Designing a minibinder for ribosomal protein L7Ae/L30e/S12e/Gadd45 from Peptococcaceae

Target sequence: MLQPMYQLLGLACRAGKLVSGDLAVKDAVAGGKGKLLLIAGDCSERTSNNFKQLALKYKIPLLECSTKADLGGSIGKTPRSVAVVIGDDFAQGVLKAAENGGVSVVKL

Starting binder: SAEEQVKIFLGVYRSQKDHKDRLAVLQTALRYVLEERGEFTEREYRRLERIIRRNSRREKRRIRKEQ

Computed backbone of the complex, before any changes:
Amino acid sequence: MLQPMYQLLGLACRAGKLVSGDLAVKDAVAGGKGKLLLIAGDCSERTSNNFKQLALKYKIPLLECSTKADLGGSIGKTPRSVAVVIGDDFAQGVLKAAENGGVSVVKL
Amino acid sequence: SAEEQVKIFLGVYRSQKDHKDRLAVLQTALRYVLEERGEFTEREYRRLERIIRRNSRREKRRIRKEQ
């Protein structure tokens, strides 16, 4: 089993509480629905900076995942650079699981 | 810690309204407890397994009633 935070991302996706992909994430965040942003650690620096700025603008916590493959795999999809959790309860669960597993939340 | 992780799963479970979503979280929690068996005392394991299985049966009954 992968780290619990990835299991929770999969559960969030199954429940309709996660979107992935550059445009979908930007739309959800701009619509006020984004509760937790996720970026892959192996995405381009440009992509990373763009979404860090988006998280800062909308005051959304951000987690850096290990790889696009891990992020995409956690939600049953091909590699993904970015996702956003929409449900507040799932977002808090993922954040707690990340901290419990020693993954640092990016403070903005 | 393994016990704290189960508490996190159970917190998410309790917050879900859809019974299928609640069950999916419980099934994930049970798998975690079973795979991480060595991280629990015998008493912790028995208590957590019992709680998770009891709640899973409850959710399954709710799902069947919705069908």

All structures and outcomes here are computed, not measured by experiment.

1. The starting binder is the first parent sequence, the design a swap must beat. Would glutamate in place of its Lys20, which has no steady target contact, help or hurt the interaction? Result: It is predicted to hurt badly, leaving no reliable binding pose. Contacts do not explain this, though the charge reversal may matter.

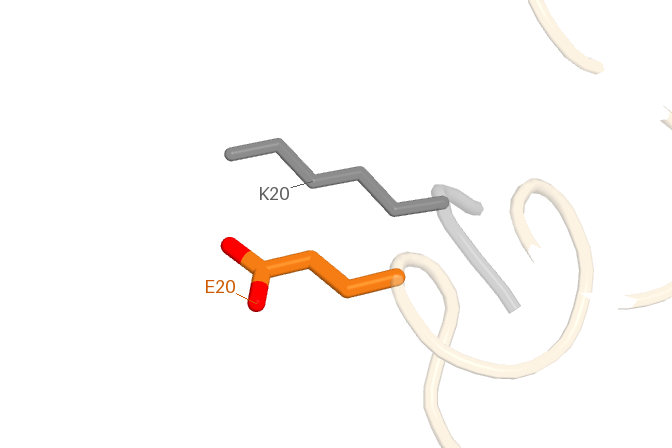
Glutamate in place of Lys20, with the old side chain gray and the new orange; target residues, blue in the close-ups, are too distant to draw here. Here and below, any dashes link polar atoms that lie close in one sampled model; a bond that most other predictions lack is treated as absent in the text.

2. Imagine glycine in place of Asp21, which rests against target Ala15, plus alanine in place of Glu35, which grazes target Met1. How would affinity compare? Result: Predicted affinity is far lower, with no dependable pose. Both swaps strip side-chain atoms from helix 2, and glycine can loosen a helix, but neither can be singled out.

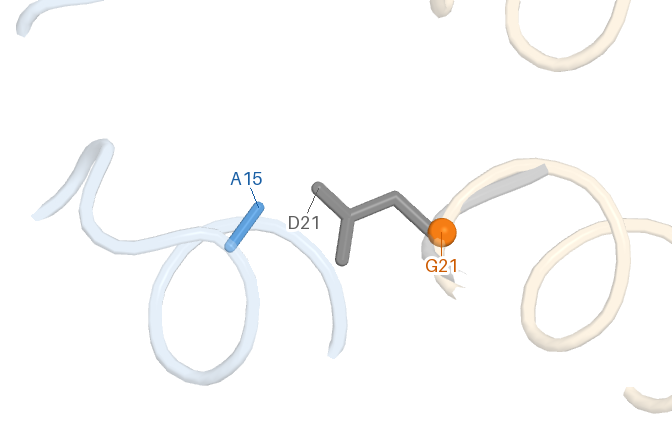
Glycine in place of Asp21, beside target Ala15.

3. Ser15, in the binder's helix 1, touches and hydrogen-bonds to target Asp89. Would glutamine in its place compromise the hold? Result: Yes, severely, in the prediction. No credible complex forms. Glutamine can also donate a hydrogen bond, but may be too long for a spot that suits a short hydroxyl side chain.

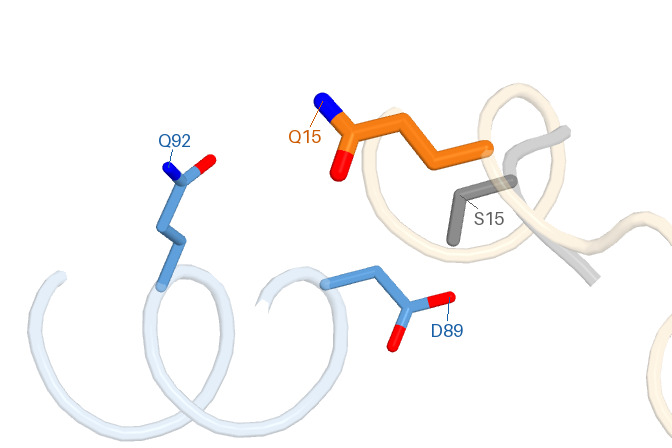
Glutamine in place of Ser15, near target Asp89 and Gln92.

4. The binder's Gln5 touches target Pro4 and hydrogen-bonds to target Asn100, while its loop residue Gln16 lies against target Phe90. Would glutamate in place of Gln5 and methionine in place of Gln16 change binding? Result: Yes, predicted binding is much weaker and the pose uncertain. Each swap removes an amide's hydrogen-bond donor, and either could be responsible.

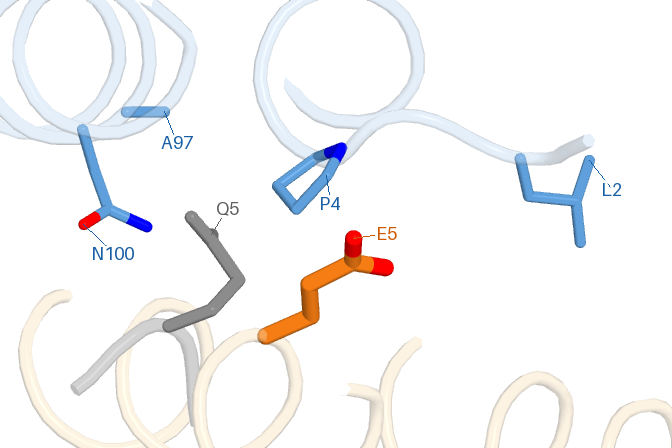
Glutamate in place of Gln5, near target Leu2, Pro4, Ala97 and Asn100.

5. Leucine in place of Ala24, a helix 2 residue that brushes target Leu11 and Arg14, would impair recognition. True? Result: True, predicted recognition suffers greatly, and the binder finds no convincing position. There may be too little room for a larger side chain.

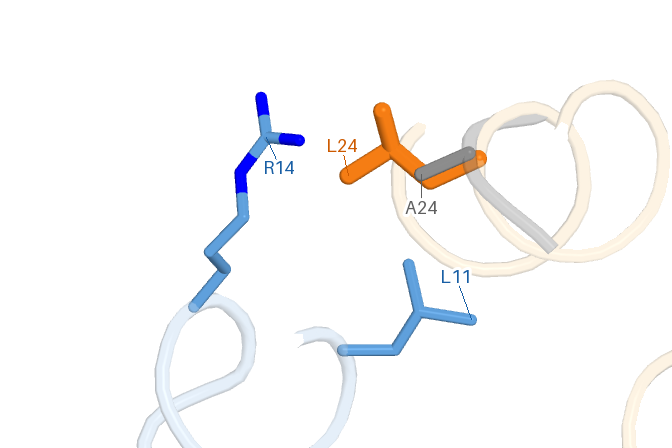
Leucine in place of Ala24, near target Leu11 and Arg14.

6. Would phenylalanine in place of Tyr32, which sits against target Pro4 from helix 2, help or hurt? Result: It is predicted to help, and this design becomes the parent sequence. Phe32 keeps the Pro4 contact and also reaches target Met1. A ring without the hydroxyl probably suits these nonpolar neighbors better.

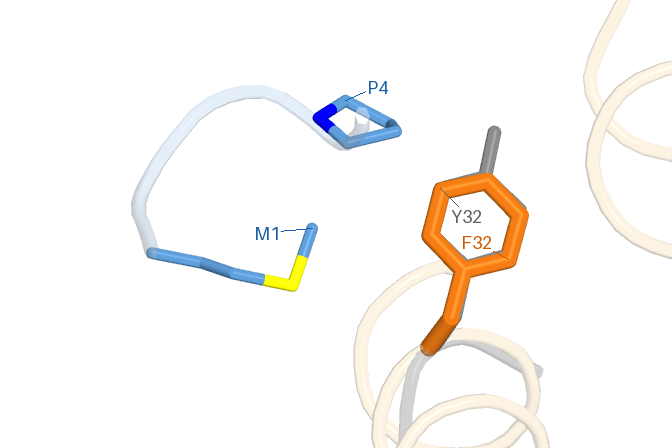
Phenylalanine in place of Tyr32, beside target Met1 and Pro4.

7. Suppose the only change is glutamine in place of Val25, which meets target Leu11 from helix 2. How would affinity compare with the parent sequence? Result: Computed affinity is far lower, with no trustworthy pose. A long polar side chain is probably a poor substitute for compact, hydrophobic valine against a leucine.

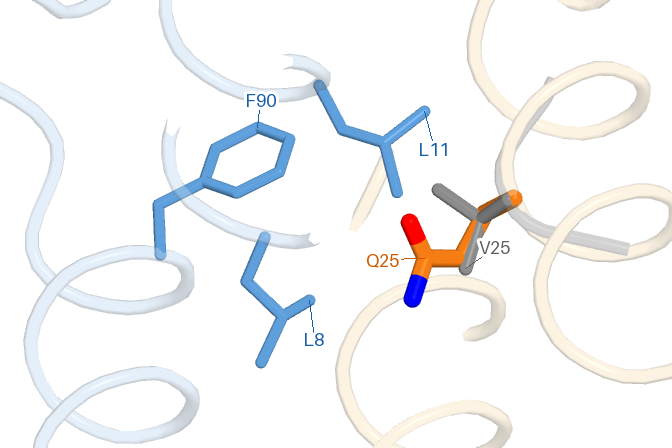
Glutamine in place of Val25, laid onto the earlier design's pose near target Leu8, Leu11 and Phe90.

8. Would phenylalanine in place of Gln5, plus aspartate in place of Arg31, compromise the hold? Gln5 contacts target Pro4 and Asn100, and Arg31 hydrogen-bonds to target Gln7. Result: Yes, the predicted hold is far poorer and the placement unreliable. Both swaps replace hydrogen-bond donors, and this round cannot divide the blame.

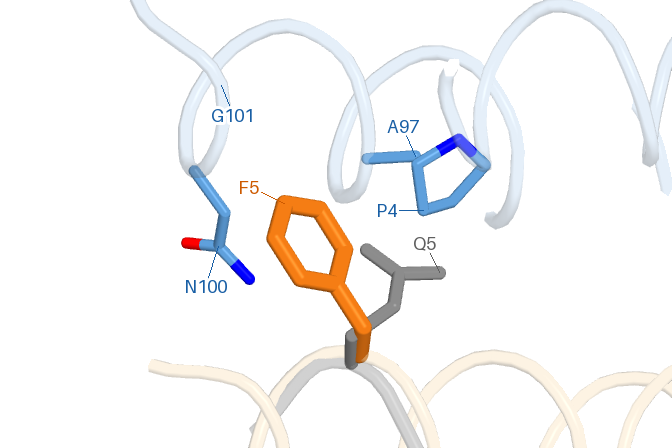
Phenylalanine in place of Gln5, near target Pro4, Ala97, Asn100 and Gly101.

9. With Phe32 now in the binder, would glutamate in place of Lys20, still without a steady target contact, alter binding? Result: Yes, it is again predicted to be much weaker, with no settled pose. The effect could be indirect, through the binder's charge or fold.

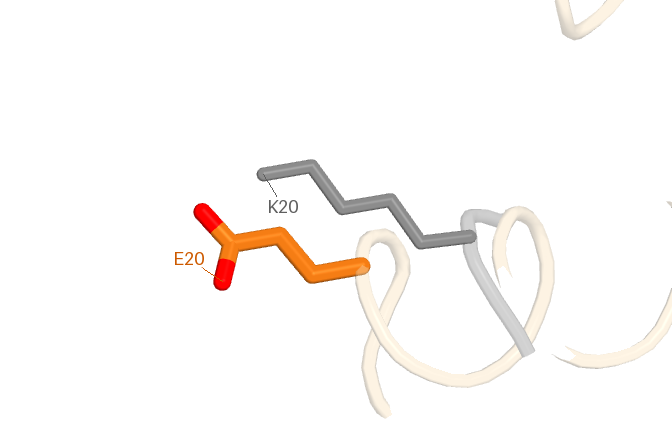
Glutamate in place of Lys20, with no target residue close enough to draw.

10. Phenylalanine in place of Glu35, which now leans on target Met1 from helix 2, would impair recognition. True? Result: True, and heavily so in the prediction, which yields no secure pose. This edge of the interface may prefer a polar side chain, despite the neighboring methionine.

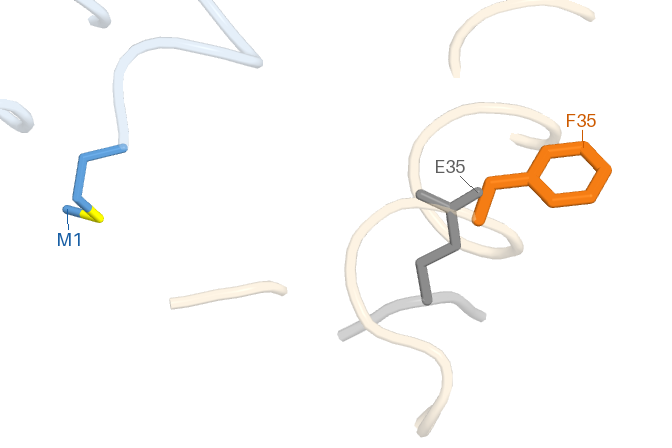
Phenylalanine in place of Glu35, beside target Met1.

11. Would glutamate in place of Thr28, which nestles against target Gln7 and Leu11 from helix 2, help or hurt? Result: It is predicted to hurt badly. Yet Glu28 keeps both contacts and adds hydrogen bonding to Gln7, one bond involving backbone. The binder's Phe9 and Arg31 also settle against Gln7, and its Gln5 against target Ala97. These gains do not explain the loss; partly burying a charge beside leucine may outweigh them.

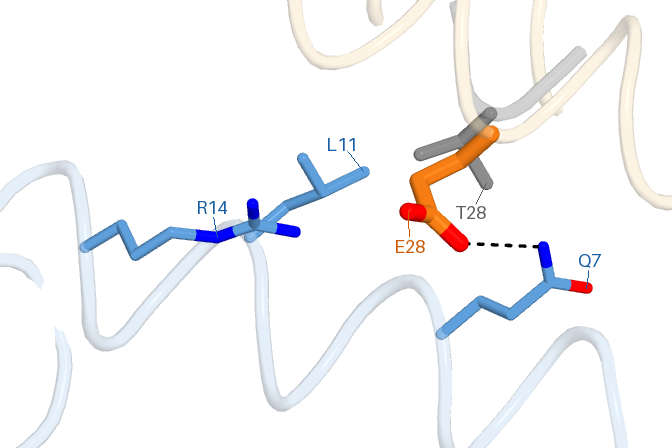
Glutamate in place of Thr28, near target Gln7, Leu11 and Arg14.

12. Picture valine in place of Phe9, whose ring reaches target Pro4 and Leu8 from helix 1, with methionine in place of Val25, the neighbor of target Leu11. How would affinity compare? Result: Predicted affinity is far lower, and no pose is dependable. Both residues remain hydrophobic, so shape probably matters, whether through a gap at position 9, crowding at 25, or both.

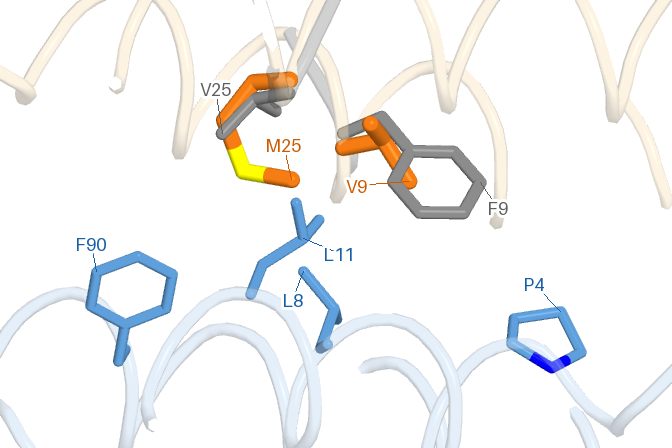
Valine in place of Phe9 and methionine in place of Val25, laid onto the earlier design's pose near target Pro4, Leu8, Leu11 and Phe90.

13. Would phenylalanine in place of Gln5, this time alone, compromise the hold? The glutamine touches target Pro4 and hydrogen-bonds to target Asn100. Result: Yes, the modelled hold weakens sharply, without a credible pose. This swap is thus damaging by itself, probably because the bulky ring cannot replace the amide's hydrogen bond.

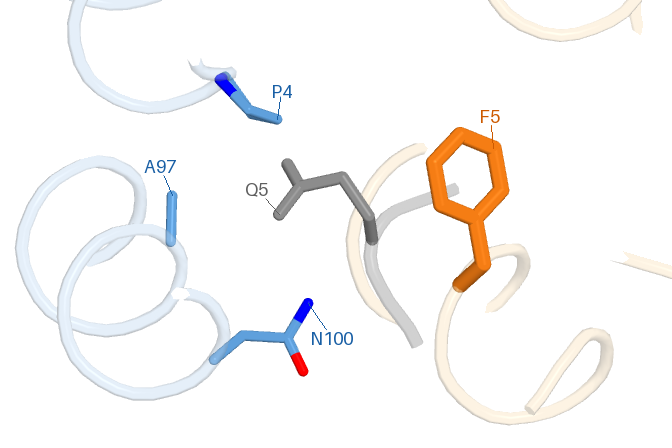
Phenylalanine in place of Gln5, laid onto the earlier design's pose near target Pro4, Ala97 and Asn100.

14. Would serine in place of Thr28, against target Gln7 and Leu11, change binding? Result: Yes, predicted binding is much weaker. Ser28 only skims those residues, and the binder's Phe32 loses target Met1, although its Phe9 gains Gln7. Together with round 11, this suggests that threonine's methyl group fills the space without bringing a charge.

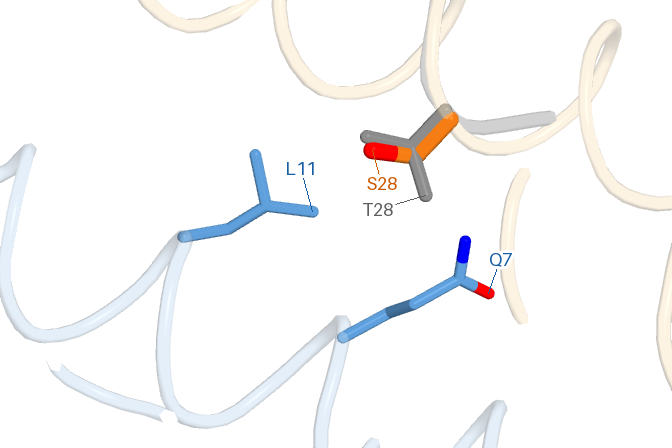
Serine in place of Thr28, near target Gln7 and Leu11.

15. Methionine in place of Asp21, the helix 2 residue against target Ala15, would impair recognition. True? Result: Not true; predicted recognition improves greatly, giving a new parent sequence. Met21 spreads across target Leu11, Arg14, Ala15 and Phe90. The binder's Gln16 gains a hydrogen bond to target Asp89, while its Phe32 loses target Met1. A flexible, nonpolar side chain probably covers this largely hydrophobic patch better than a short, charged one.

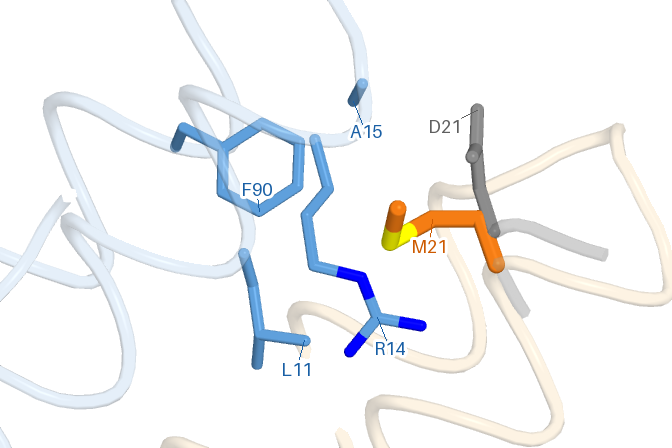
Methionine in place of Asp21, among target Leu11, Arg14, Ala15 and Phe90.

16. Would isoleucine in place of Ala24, still in light contact with target Leu11 and Arg14, help or hurt? Result: It is predicted to hurt considerably. Ile24 makes no firmer contact, and the binder's Met21 loses target Arg14 and Phe90. As with leucine, the extra bulk may disturb the fit nearby.

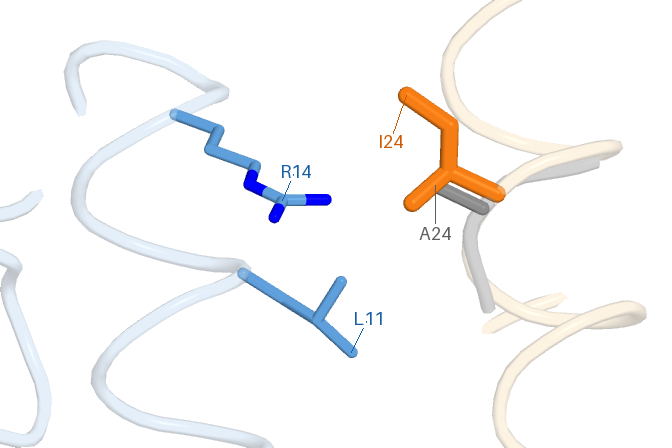
Isoleucine in place of Ala24, near target Leu11 and Arg14.

17. Imagine asparagine in place of both Gln5, which now touches only target Pro4, and Glu36, a helix 2 residue with no steady target contact. How would affinity compare? Result: Predicted affinity is higher, and both swaps are kept. Asn5 retains Pro4 and restores the hydrogen bond to target Asn100. Asn36 touches target Met1 and hydrogen-bonds to target Gln3. The binder's Phe9 gains target Gln7, and its Phe32 gains Met1 and Gln3. Meanwhile its Ser1 loses a backbone hydrogen bond to Asn100, and its Met21 loses target Arg14 and Phe90. Short amides may suit these polar partners, but neither swap can be credited alone.

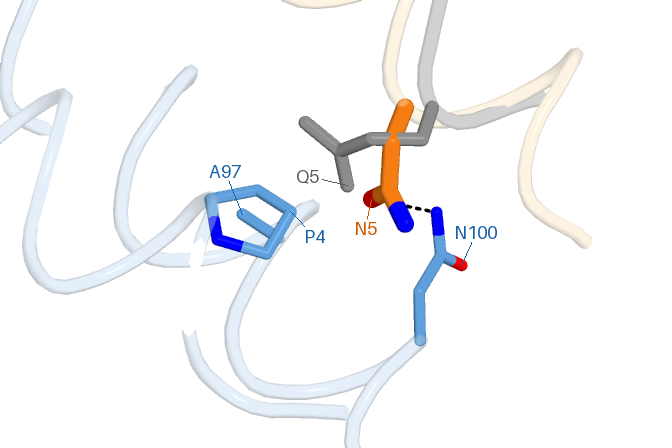
Asparagine in place of Gln5, near target Pro4, Ala97 and Asn100.

The best design overall carries Asn5, Met21, Phe32 and Asn36. It is predicted to bind far better than the start, with a confidently modelled interface.

Final binder: SAEENVKIFLGVYRSQKDHKMRLAVLQTALRFVLENRGEFTEREYRRLERIIRRNSRREKRRIRKEQ

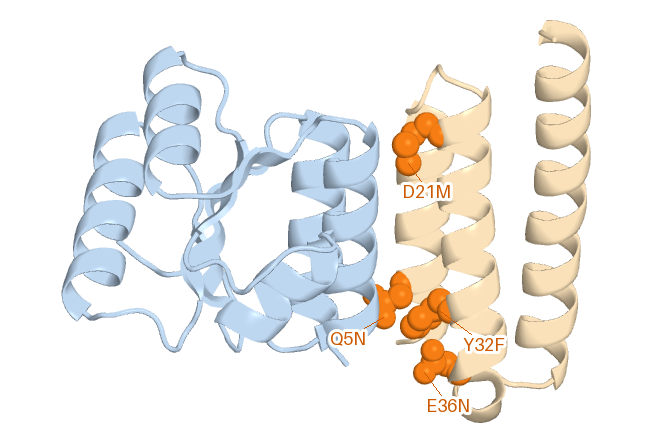
The final complex, with the target pale blue, the binder pale orange and the side chains that differ from the start as orange spheres.

The predictions favor a hydrophobic center presented by the binder's two helices. On helix 1, Phe9 covers target Pro4, Gln7, Leu8 and Leu11. The binder's Val12 meets target Leu8 and Phe90, and its Ile8 meets target Gly93, Lys96 and Ala97, though neither was varied. Helix 2 does best with a long nonpolar Met21 over target Leu11 and Ala15, compact Val25 and Thr28 against Leu11, and the ring of Phe32 at target Met1, Gln3 and Pro4.

Around that center, the predictions favor polar side chains that can hydrogen-bond: the binder's Asn5 to target Asn100, its Ser15 and Gln16 to target Asp89, and its Glu35 and Asn36 to target Gln3. In the binder, they argue against bulk at 24, aromatic rings at 5 and 35, glutamine at 15 or 25, serine or glutamate at 28, and glutamate at 20, even though that position makes no steady contact with the target.